The starting design was an 88-residue minibinder that lay with its first strand paired against a strand of the target, the ferredoxin subunit of bacterial 3-phenylpropionate dioxygenase. All structures and outcomes here are computed predictions, plausible but untested by experiment.

Target sequence: MRLCHIDQLPDGASRGFDPHQVGQDTVLVVRQGRRLFAYRDACPHHDTPMAWRKDAYLDGTGQHIVCAAHGAQFDIATGLCTLGPCLGESLTPVPLLIHNNGEVHLAPQHPLETPT

Starting binder: QPPLSKETEEQLQEIVDYLKGDVELIEFPVYFAGDRVLDINLEKDDDDGIIYRGYFYRNGKLVSAEEAEVTADELLRLLRRVLERERQ

In silico complex, binder last:
């Protein structure tokens, strides 16, 4: 499932995507340099969309993902809640593939399970 | 320690197969007990080698990182070793 070309995600940007065409963004992506971090666009507290306006997922510093509903802050690299009502919870990660032509896709696999 | 699950082994092989093809970069988290996260970054270099970078987080805070260069044929063994080490 294609999301975008990497050039559509400038360094420091965040964007929302609706890859399954459900009528609202369901995946958010944050770019930091060559690294992409993707999560379900759903706040763990209420399972609600995280942005009030298109593509607005970061705080003013660009250092945290923020849920617009309650101001919960999440670490970009891990999705863990670091401040607010969701402490101890995390965003649900969405693995990505980046092809050599710059195309960004959803990985066909869900995140790895904890090994047993 | 039990071996990695069959599902995990299949996912690791699929990741390796992507990197043998036209995928240049893949990054994914692995979650462990105690709010530990290993964020794995795999990037092709110019020589058909693969740069592994592991970023280790505890409670959302980066606590360590490691890097290794391997061939695609070595990558599965590397990833298996890393996951088996960290789940302890």
């Amino acid at each position: 499932m294609r999301l975008c070309h990497i050039d559509q995600l400038p360094d420091g940007a965040s964007r929302g995507f609706d890859p399954h065409q459900v009528g609202q963004d369901t995946v958010l992506v944050v770019r930091q340099g060559r690294r992409l971090f993707a999560y379900r666009d759903a706040c763990p507290h209420h399972d609600t969309p995280m942005a009030w306006r298109k593509d607005a997922y970061l705080d003013g510093t660009g250092q945290h993902i923020v849920c617009a509903a309650h101001g919960a802050q999440f670490d970009i690299a891990t999705g863990l809640c670091t401040l607010g009502p969701c402490l101890g919870e995390s965003l649900t990660p969405v693995p990505l593939l980046i092809h050599n032509n710059g195309e960004v896709h959803l990985a066909p696999q869900h995140p790895l399970e904890t090994p047993t | 320690q039990p071996p990695l699950s069959k599902e995990t082994e299949e996912q690791l092989q699929e990741i390796v197969d992507y990197l043998k093809g036209d995928v240049e970069l893949i990054e994914f988290p692995v979650y462990f007990a105690g709010d530990r996260v290993l964020d794995i970054n795999l990037e092709k270099d110019d020589d058909d080698g693969i740069i592994y970078r592991g970023y280790f987080y505890r409670n959302g805070k980066l606590v360590s990182a490691e890097e290794a260069e391997v061939t695609a044929d070595e990558l599965l063994r590397l990833l298996r070793r890393v996951l088996e080490r960290e789940r302890q």

Binder Glu24 and Leu25 made backbone hydrogen bonds with target Ile98, while binder Tyr18, Val23 and Ile26 gathered around target Leu97. The binder's helices and first strand held the target's tail at Leu112 and Pro115. Across the binder's sheet, Glu27 and Asp39 formed salt bridges with target Arg35, and Glu43 formed one with target Arg34. Each variant was compared with its parent, the best binder up to that point.

Val23Leu ranked worse than the starting design. The valine sat in the loop before the first strand, against target Leu97. Leucine is longer and branches farther out, so it may have fitted poorly, but the variant could not be placed reliably enough to tell.

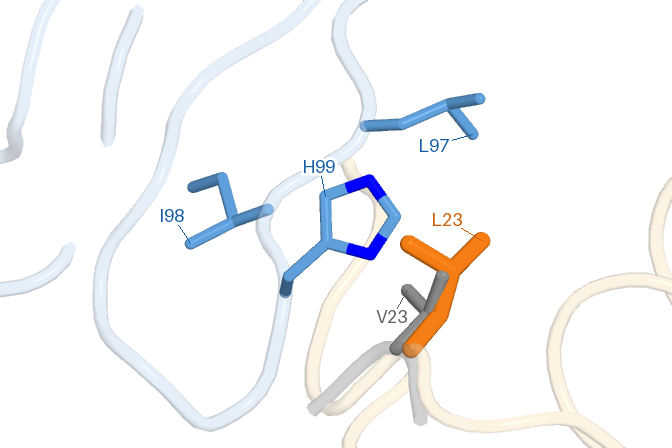
Val23Leu is shown with the old side chain in gray, the new one in orange, and target Leu97, Ile98 and His99 in blue. The close-ups each come from a single predicted structure, whose polar contacts are dashed; a bond that most other predictions lack is treated as absent in the text.

Tyr55Asp/Arg87Met was predicted to weaken binding. Binder Tyr55, on the third strand, had rested against target Arg35, while Arg87 in the second helix touched target Pro115 and hydrogen-bonded to the backbone of Thr116. Aspartate has little packing surface and methionine cannot donate that bond, but with no dependable pose, neither could be singled out.

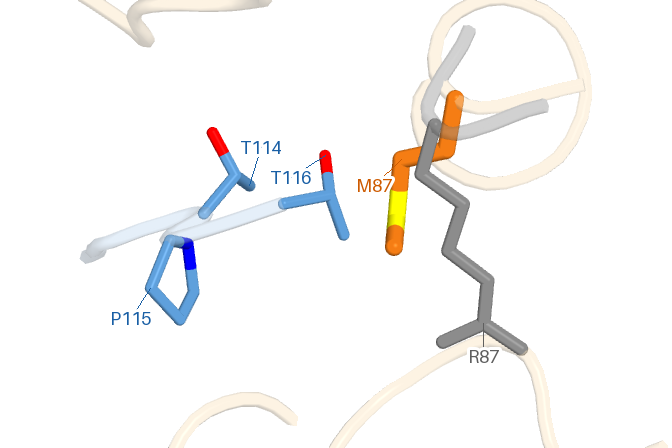
Arg87Met is shown beside target Thr114, Pro115 and Thr116.

Tyr18Phe scored below the parent. This first-helix tyrosine lay against target Leu97 and Pro108. Only its hydroxyl was removed, which suggests that the group mattered, although the original contacts did not show why and the new ones were uncertain.

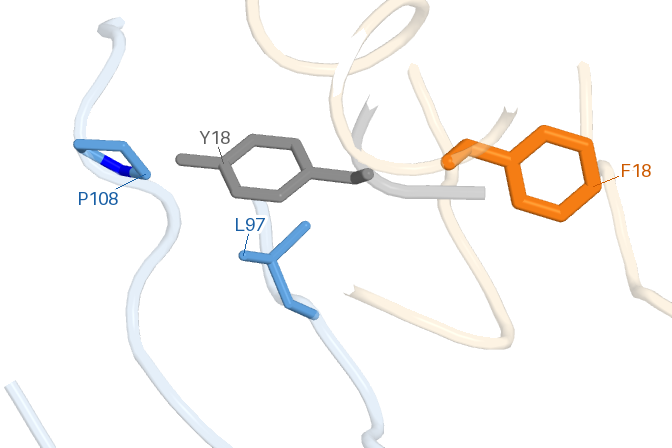
Tyr18Phe is laid onto the parent's pose near target Leu97 and Pro108.

Val23Leu/Arg87Gly was expected to be a weaker binder. It repeated the leucine beside target Leu97 and removed the side chain that had reached target Pro115 and Thr116. No clear binding mode emerged. Glycine can also loosen a helix, but Val23Leu had already been unfavorable alone.

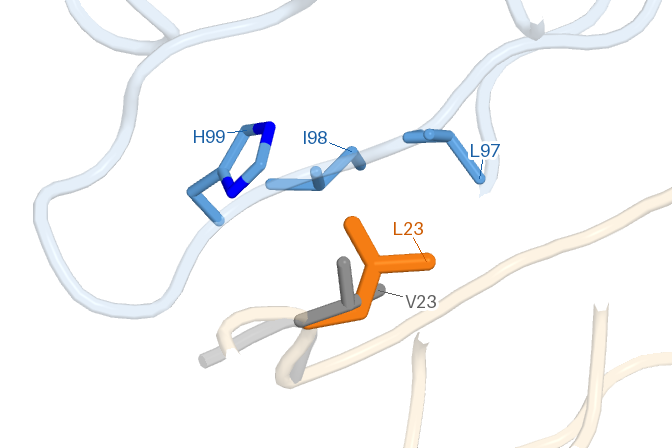
Val23Leu is overlaid on the parent's pose with target Leu97, Ile98 and His99.

Glu24Arg/Glu27Leu was predicted to be neutral and was not kept. Binder Arg24 preserved the backbone bond to target Ile98 and the contact with Asn100. Binder Leu27 gave up the salt bridge to target Arg35, but met Leu36 and paired with the backbone of Leu96. With new hydrogen bonds from binder Asp22, these gains may have offset the loss.

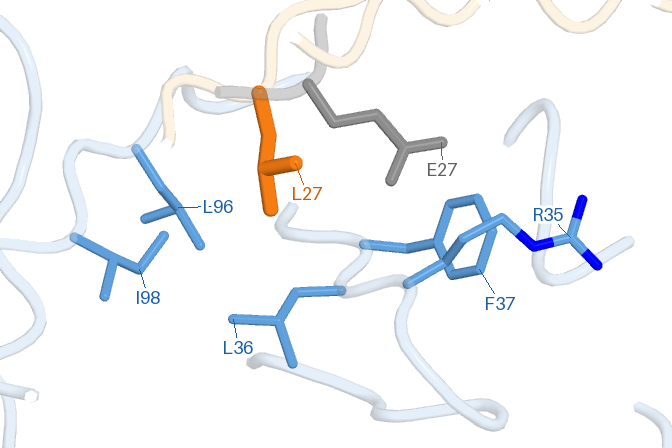
Glu27Leu is shown among target Arg35, Leu36 and Leu96.

Leu25Asp/Gly60His ranked worse. Binder Leu25 had both paired with and leaned on target Ile98, while Gly60, in a binder loop, only grazed target Asp75, Thr78 and Leu80. A charge beside isoleucine or a bulky ring in that loop could each be costly, but the modelled complex was too uncertain to decide.

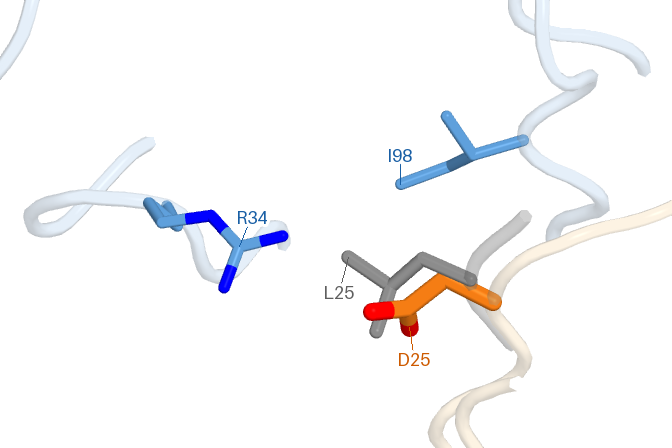
Leu25Asp is shown with target Arg34 and Ile98.

Glu27Ser/Tyr31Ser scored about level with the parent, which was retained. Binder Ser27 exchanged the salt bridge with target Arg35 for hydrogen bonds to the Leu96 backbone. Farther along the first strand, Ser31 lost the tyrosine's hold on target Thr78 and Pro93. The binder shifted, bringing its Pro29 onto target Pro95 and its Asp39 from target Arg35 to Pro93, which perhaps compensated.

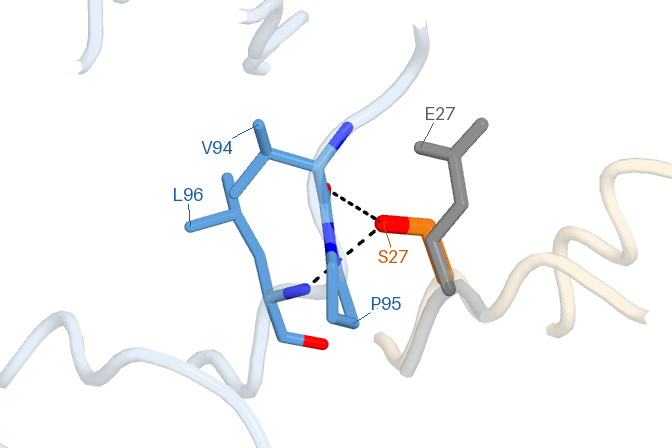
Glu27Ser is shown by target Val94, Pro95 and Leu96, with the parent laid onto the new pose.

Val23Leu/Asp39Tyr was predicted to be deleterious. Besides altering the contact with target Leu97, it removed a second-strand charge that had paired with target Arg35. The resulting pose was unreliable, and the presence of Val23Leu left the tyrosine's own effect unknown.

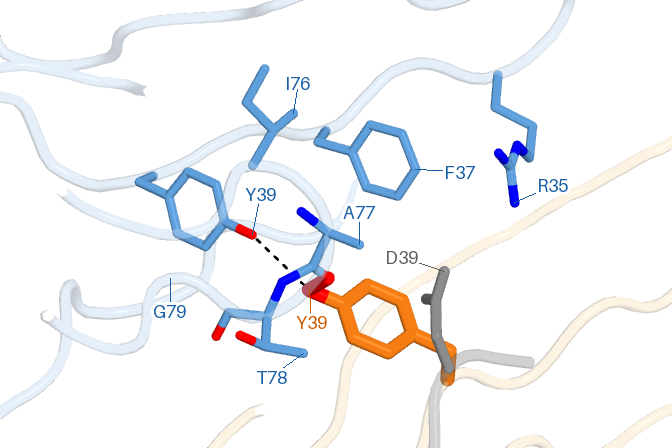
Asp39Tyr is shown near target Arg35, Phe37, Ala77 and Thr78.

Glu43Trp ranked below the parent. A large neutral ring replaced the second-strand carboxylate paired with target Arg34. Losing that salt bridge was a plausible cause, though where the tryptophan ended up could not be established.

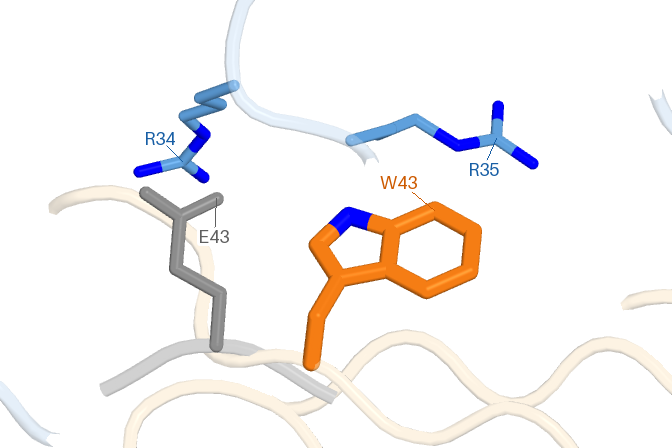
Glu43Trp is shown beside target Arg34 and Arg35.

Asp35Asn was predicted to strengthen binding and was carried forward. Neither residue at this binder loop position touched the target consistently, so direct contacts did not explain the gain. Elsewhere, binder Pro29 and Tyr31 met target Pro111, and Pro29 paired with the backbone of target Leu112, while binder Tyr31 and Val37 released target Thr78.

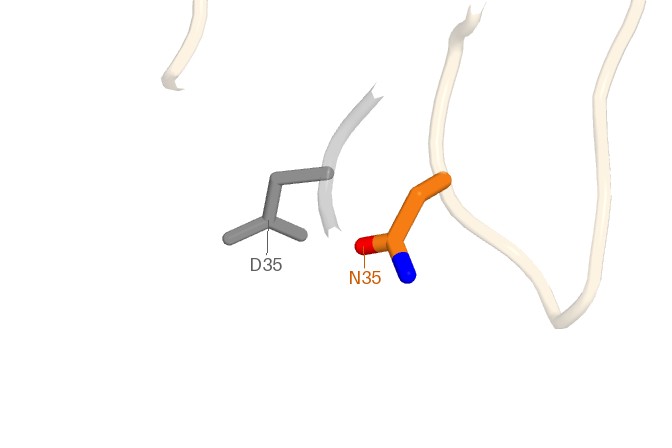
Asp35Asn is shown with the parent laid onto the new pose and no target residue close enough to draw.

Ile26Val/Gly60Ala scored above that design and became the parent. Binder Val26 still touched target Leu97, and the methyl group added at Ala60 turned a glancing approach to target Asp75 into steady contact. The contacts with target Thr78 returned as those just gained at Pro111 and Leu112 disappeared. Alanine may have filled a small gap, but its effect was not separated from the valine's.

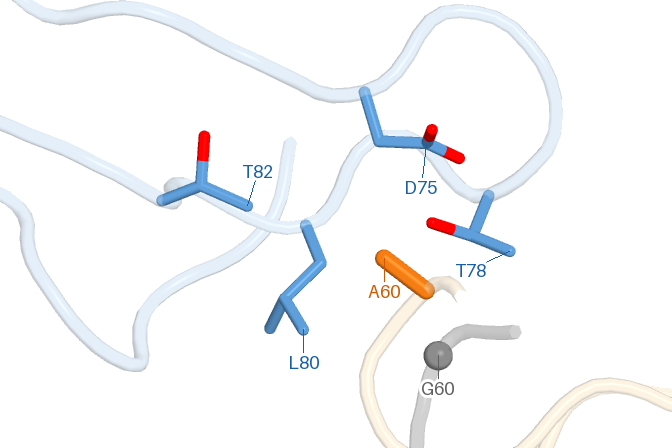
Gly60Ala is shown with target Asp75, Thr78, Leu80 and Thr82.

Gln11Ser/Tyr18Val was expected to be a much weaker binder. Both replacements shortened first-helix side chains. Binder Ser11 still reached target Leu112, but lost the glutamine's contact with Gln109 and its hydrogen bond to the His110 backbone. Binder Val18 only brushed target Leu97, where tyrosine had spanned Leu97 and Pro108. The helix probably needed longer side chains to reach this surface.

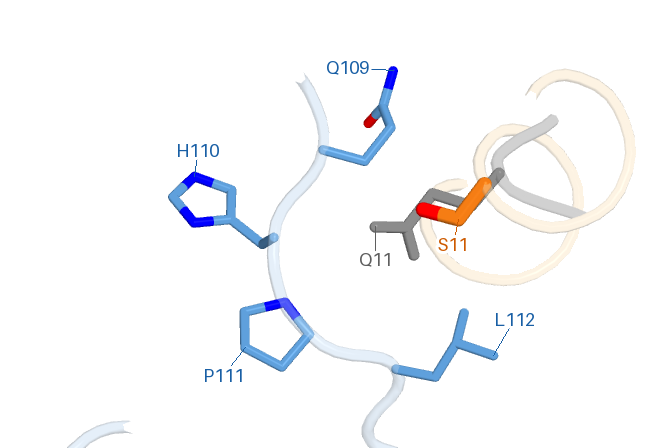
Gln11Ser is shown along target Gln109, His110, Pro111 and Leu112.

Tyr31Phe/Ala33Ser ranked worse. Binder Phe31 lay against target Ser90, Pro93 and Thr114, but lacked the hydroxyl that had bonded to the Thr78 backbone. Binder Ser33 lost the alanine's contact with target Thr116, and binder Leu12 left target Leu112. The missing bond may have contributed, although the earlier Ser31 variant had lost it without a net penalty.

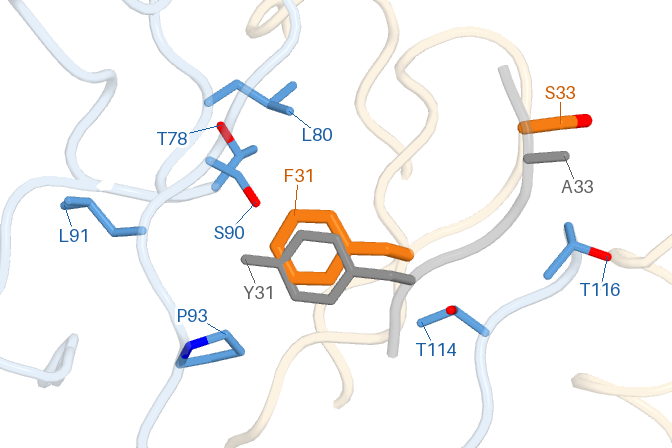
Tyr31Phe/Ala33Ser is shown with target Thr78, Ser90, Pro93, Thr114 and Thr116.

Thr8Tyr/Asn59Phe was predicted to weaken binding. In the binder's first helix, Tyr8 settled on target Leu112, which threonine had scarcely reached, while Phe59 in the loop lost the asparagine's faint contact with target Leu80. Binder Arg36 gained hydrogen bonds to target Tyr39, Ala77 and Thr78, but binder Val37 left target Thr78 and binder Tyr57 lost a hydrogen bond to target Arg35. These mixed changes offered no clear explanation.

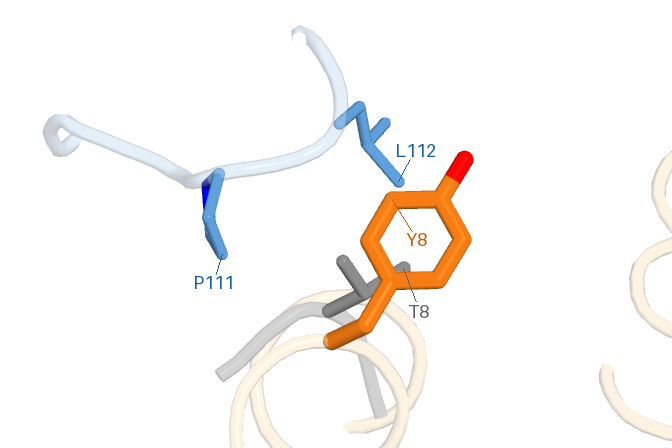
Thr8Tyr is shown next to target Pro111 and Leu112.

Asp22Trp/Glu27Trp scored far below the parent. Binder Asp22 had hydrogen-bonded to target His99 and Asn100, while binder Glu27 engaged target Arg35, Leu36 and Leu96. Bulky rings at both ends of the paired strand may have obstructed it, though there was no trustworthy pose to check. Since variants with leucine or serine at position 27 had been neutral, losing that charge alone seemed an insufficient reason.

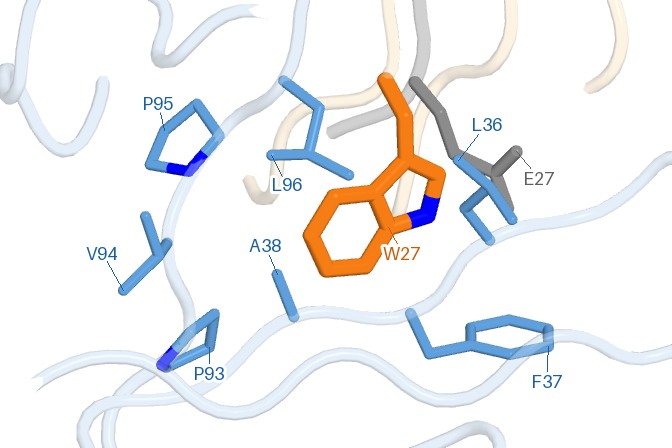
Glu27Trp is shown among target Leu36, Phe37, Pro95 and Leu96.

Tyr31His/Tyr55Glu was expected to be a much stronger binder and became the parent. Binder His31 kept the hydrogen bond to the backbone of target Thr78 and the contact with Pro93, using a smaller ring. Binder Glu55 replaced aromatic packing on target Arg35 with a salt bridge. Binder Asn41 also met that arginine, while binder Asp39 and Tyr57 lost their polar bonds to it. Glutamate may have reached the charge better than the earlier aspartate could, but neither acid was tested alone.

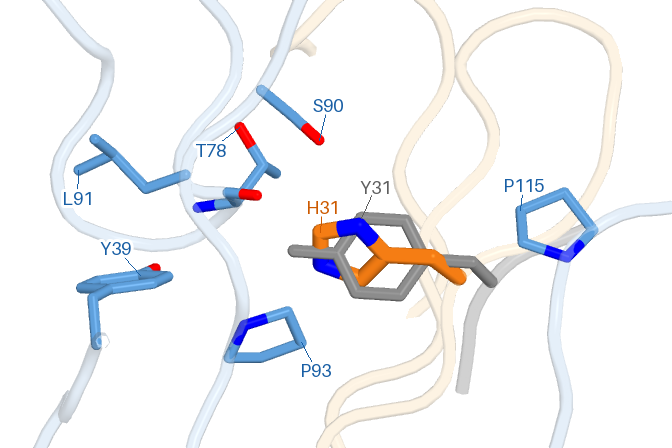
Tyr31His is shown with target Tyr39, Thr78, Ser90 and Pro93.

Thr8Val/Leu25Gln was predicted to be beneficial and was kept. Binder Val8 rested on target Leu112, where the similarly sized but more polar threonine had made only marginal contact. Binder Gln25 preserved the leucine's backbone bond and packing with target Ile98. A better hydrophobic match at position 8 was a reasonable explanation, though glutamine could also have contributed.

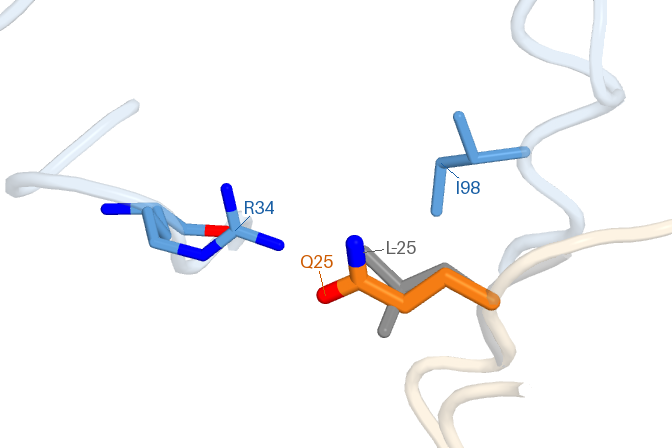
Leu25Gln is shown beside target Arg34 and Ile98.

That variant was the best overall and ranked far better than the start, carrying Thr8Val/Leu25Gln/Ile26Val/Tyr31His/Asp35Asn/Tyr55Glu/Gly60Ala.

Final binder: QPPLSKEVEEQLQEIVDYLKGDVEQVEFPVHFAGNRVLDINLEKDDDDGIIYRGEFYRNAKLVSAEEAEVTADELLRLLRRVLERERQ

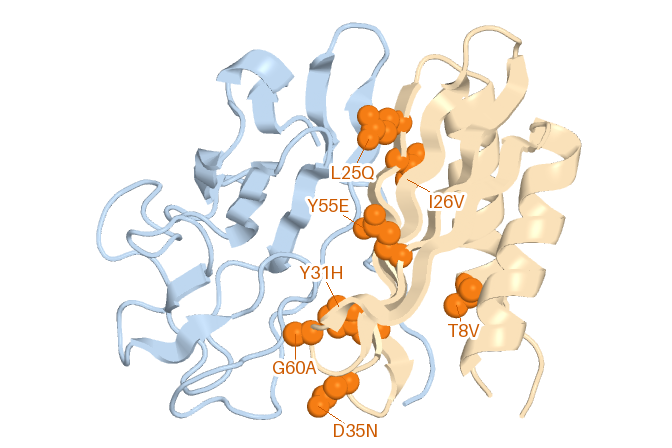
The final complex is shown with the target in pale blue, the binder in pale orange, and side chains that differ from the start as orange spheres.

Overall, the predictions favored a binder whose residues 22 to 27 paired with the target backbone at Leu96, Ile98 and Asn100. Some side chains there could vary, but around target Leu97 the preference was for binder Tyr18 with its hydroxyl and a compact Val23. Against the target's tail, the best design used hydrophobic Val8 and the long side chains of Gln11 and Arg87. It met target Arg34 and Arg35 with glutamates at 43 and 55, target Thr78 and Pro93 with a hydrogen-bonding ring at 31, and target Asp75 with a small alanine at 60.

On the binder, the predictions argued most directly against Leu23, Phe18 and Trp43, each tested alone. The largest penalties came from shortening positions 11 and 18 together and from placing tryptophans at both 22 and 27.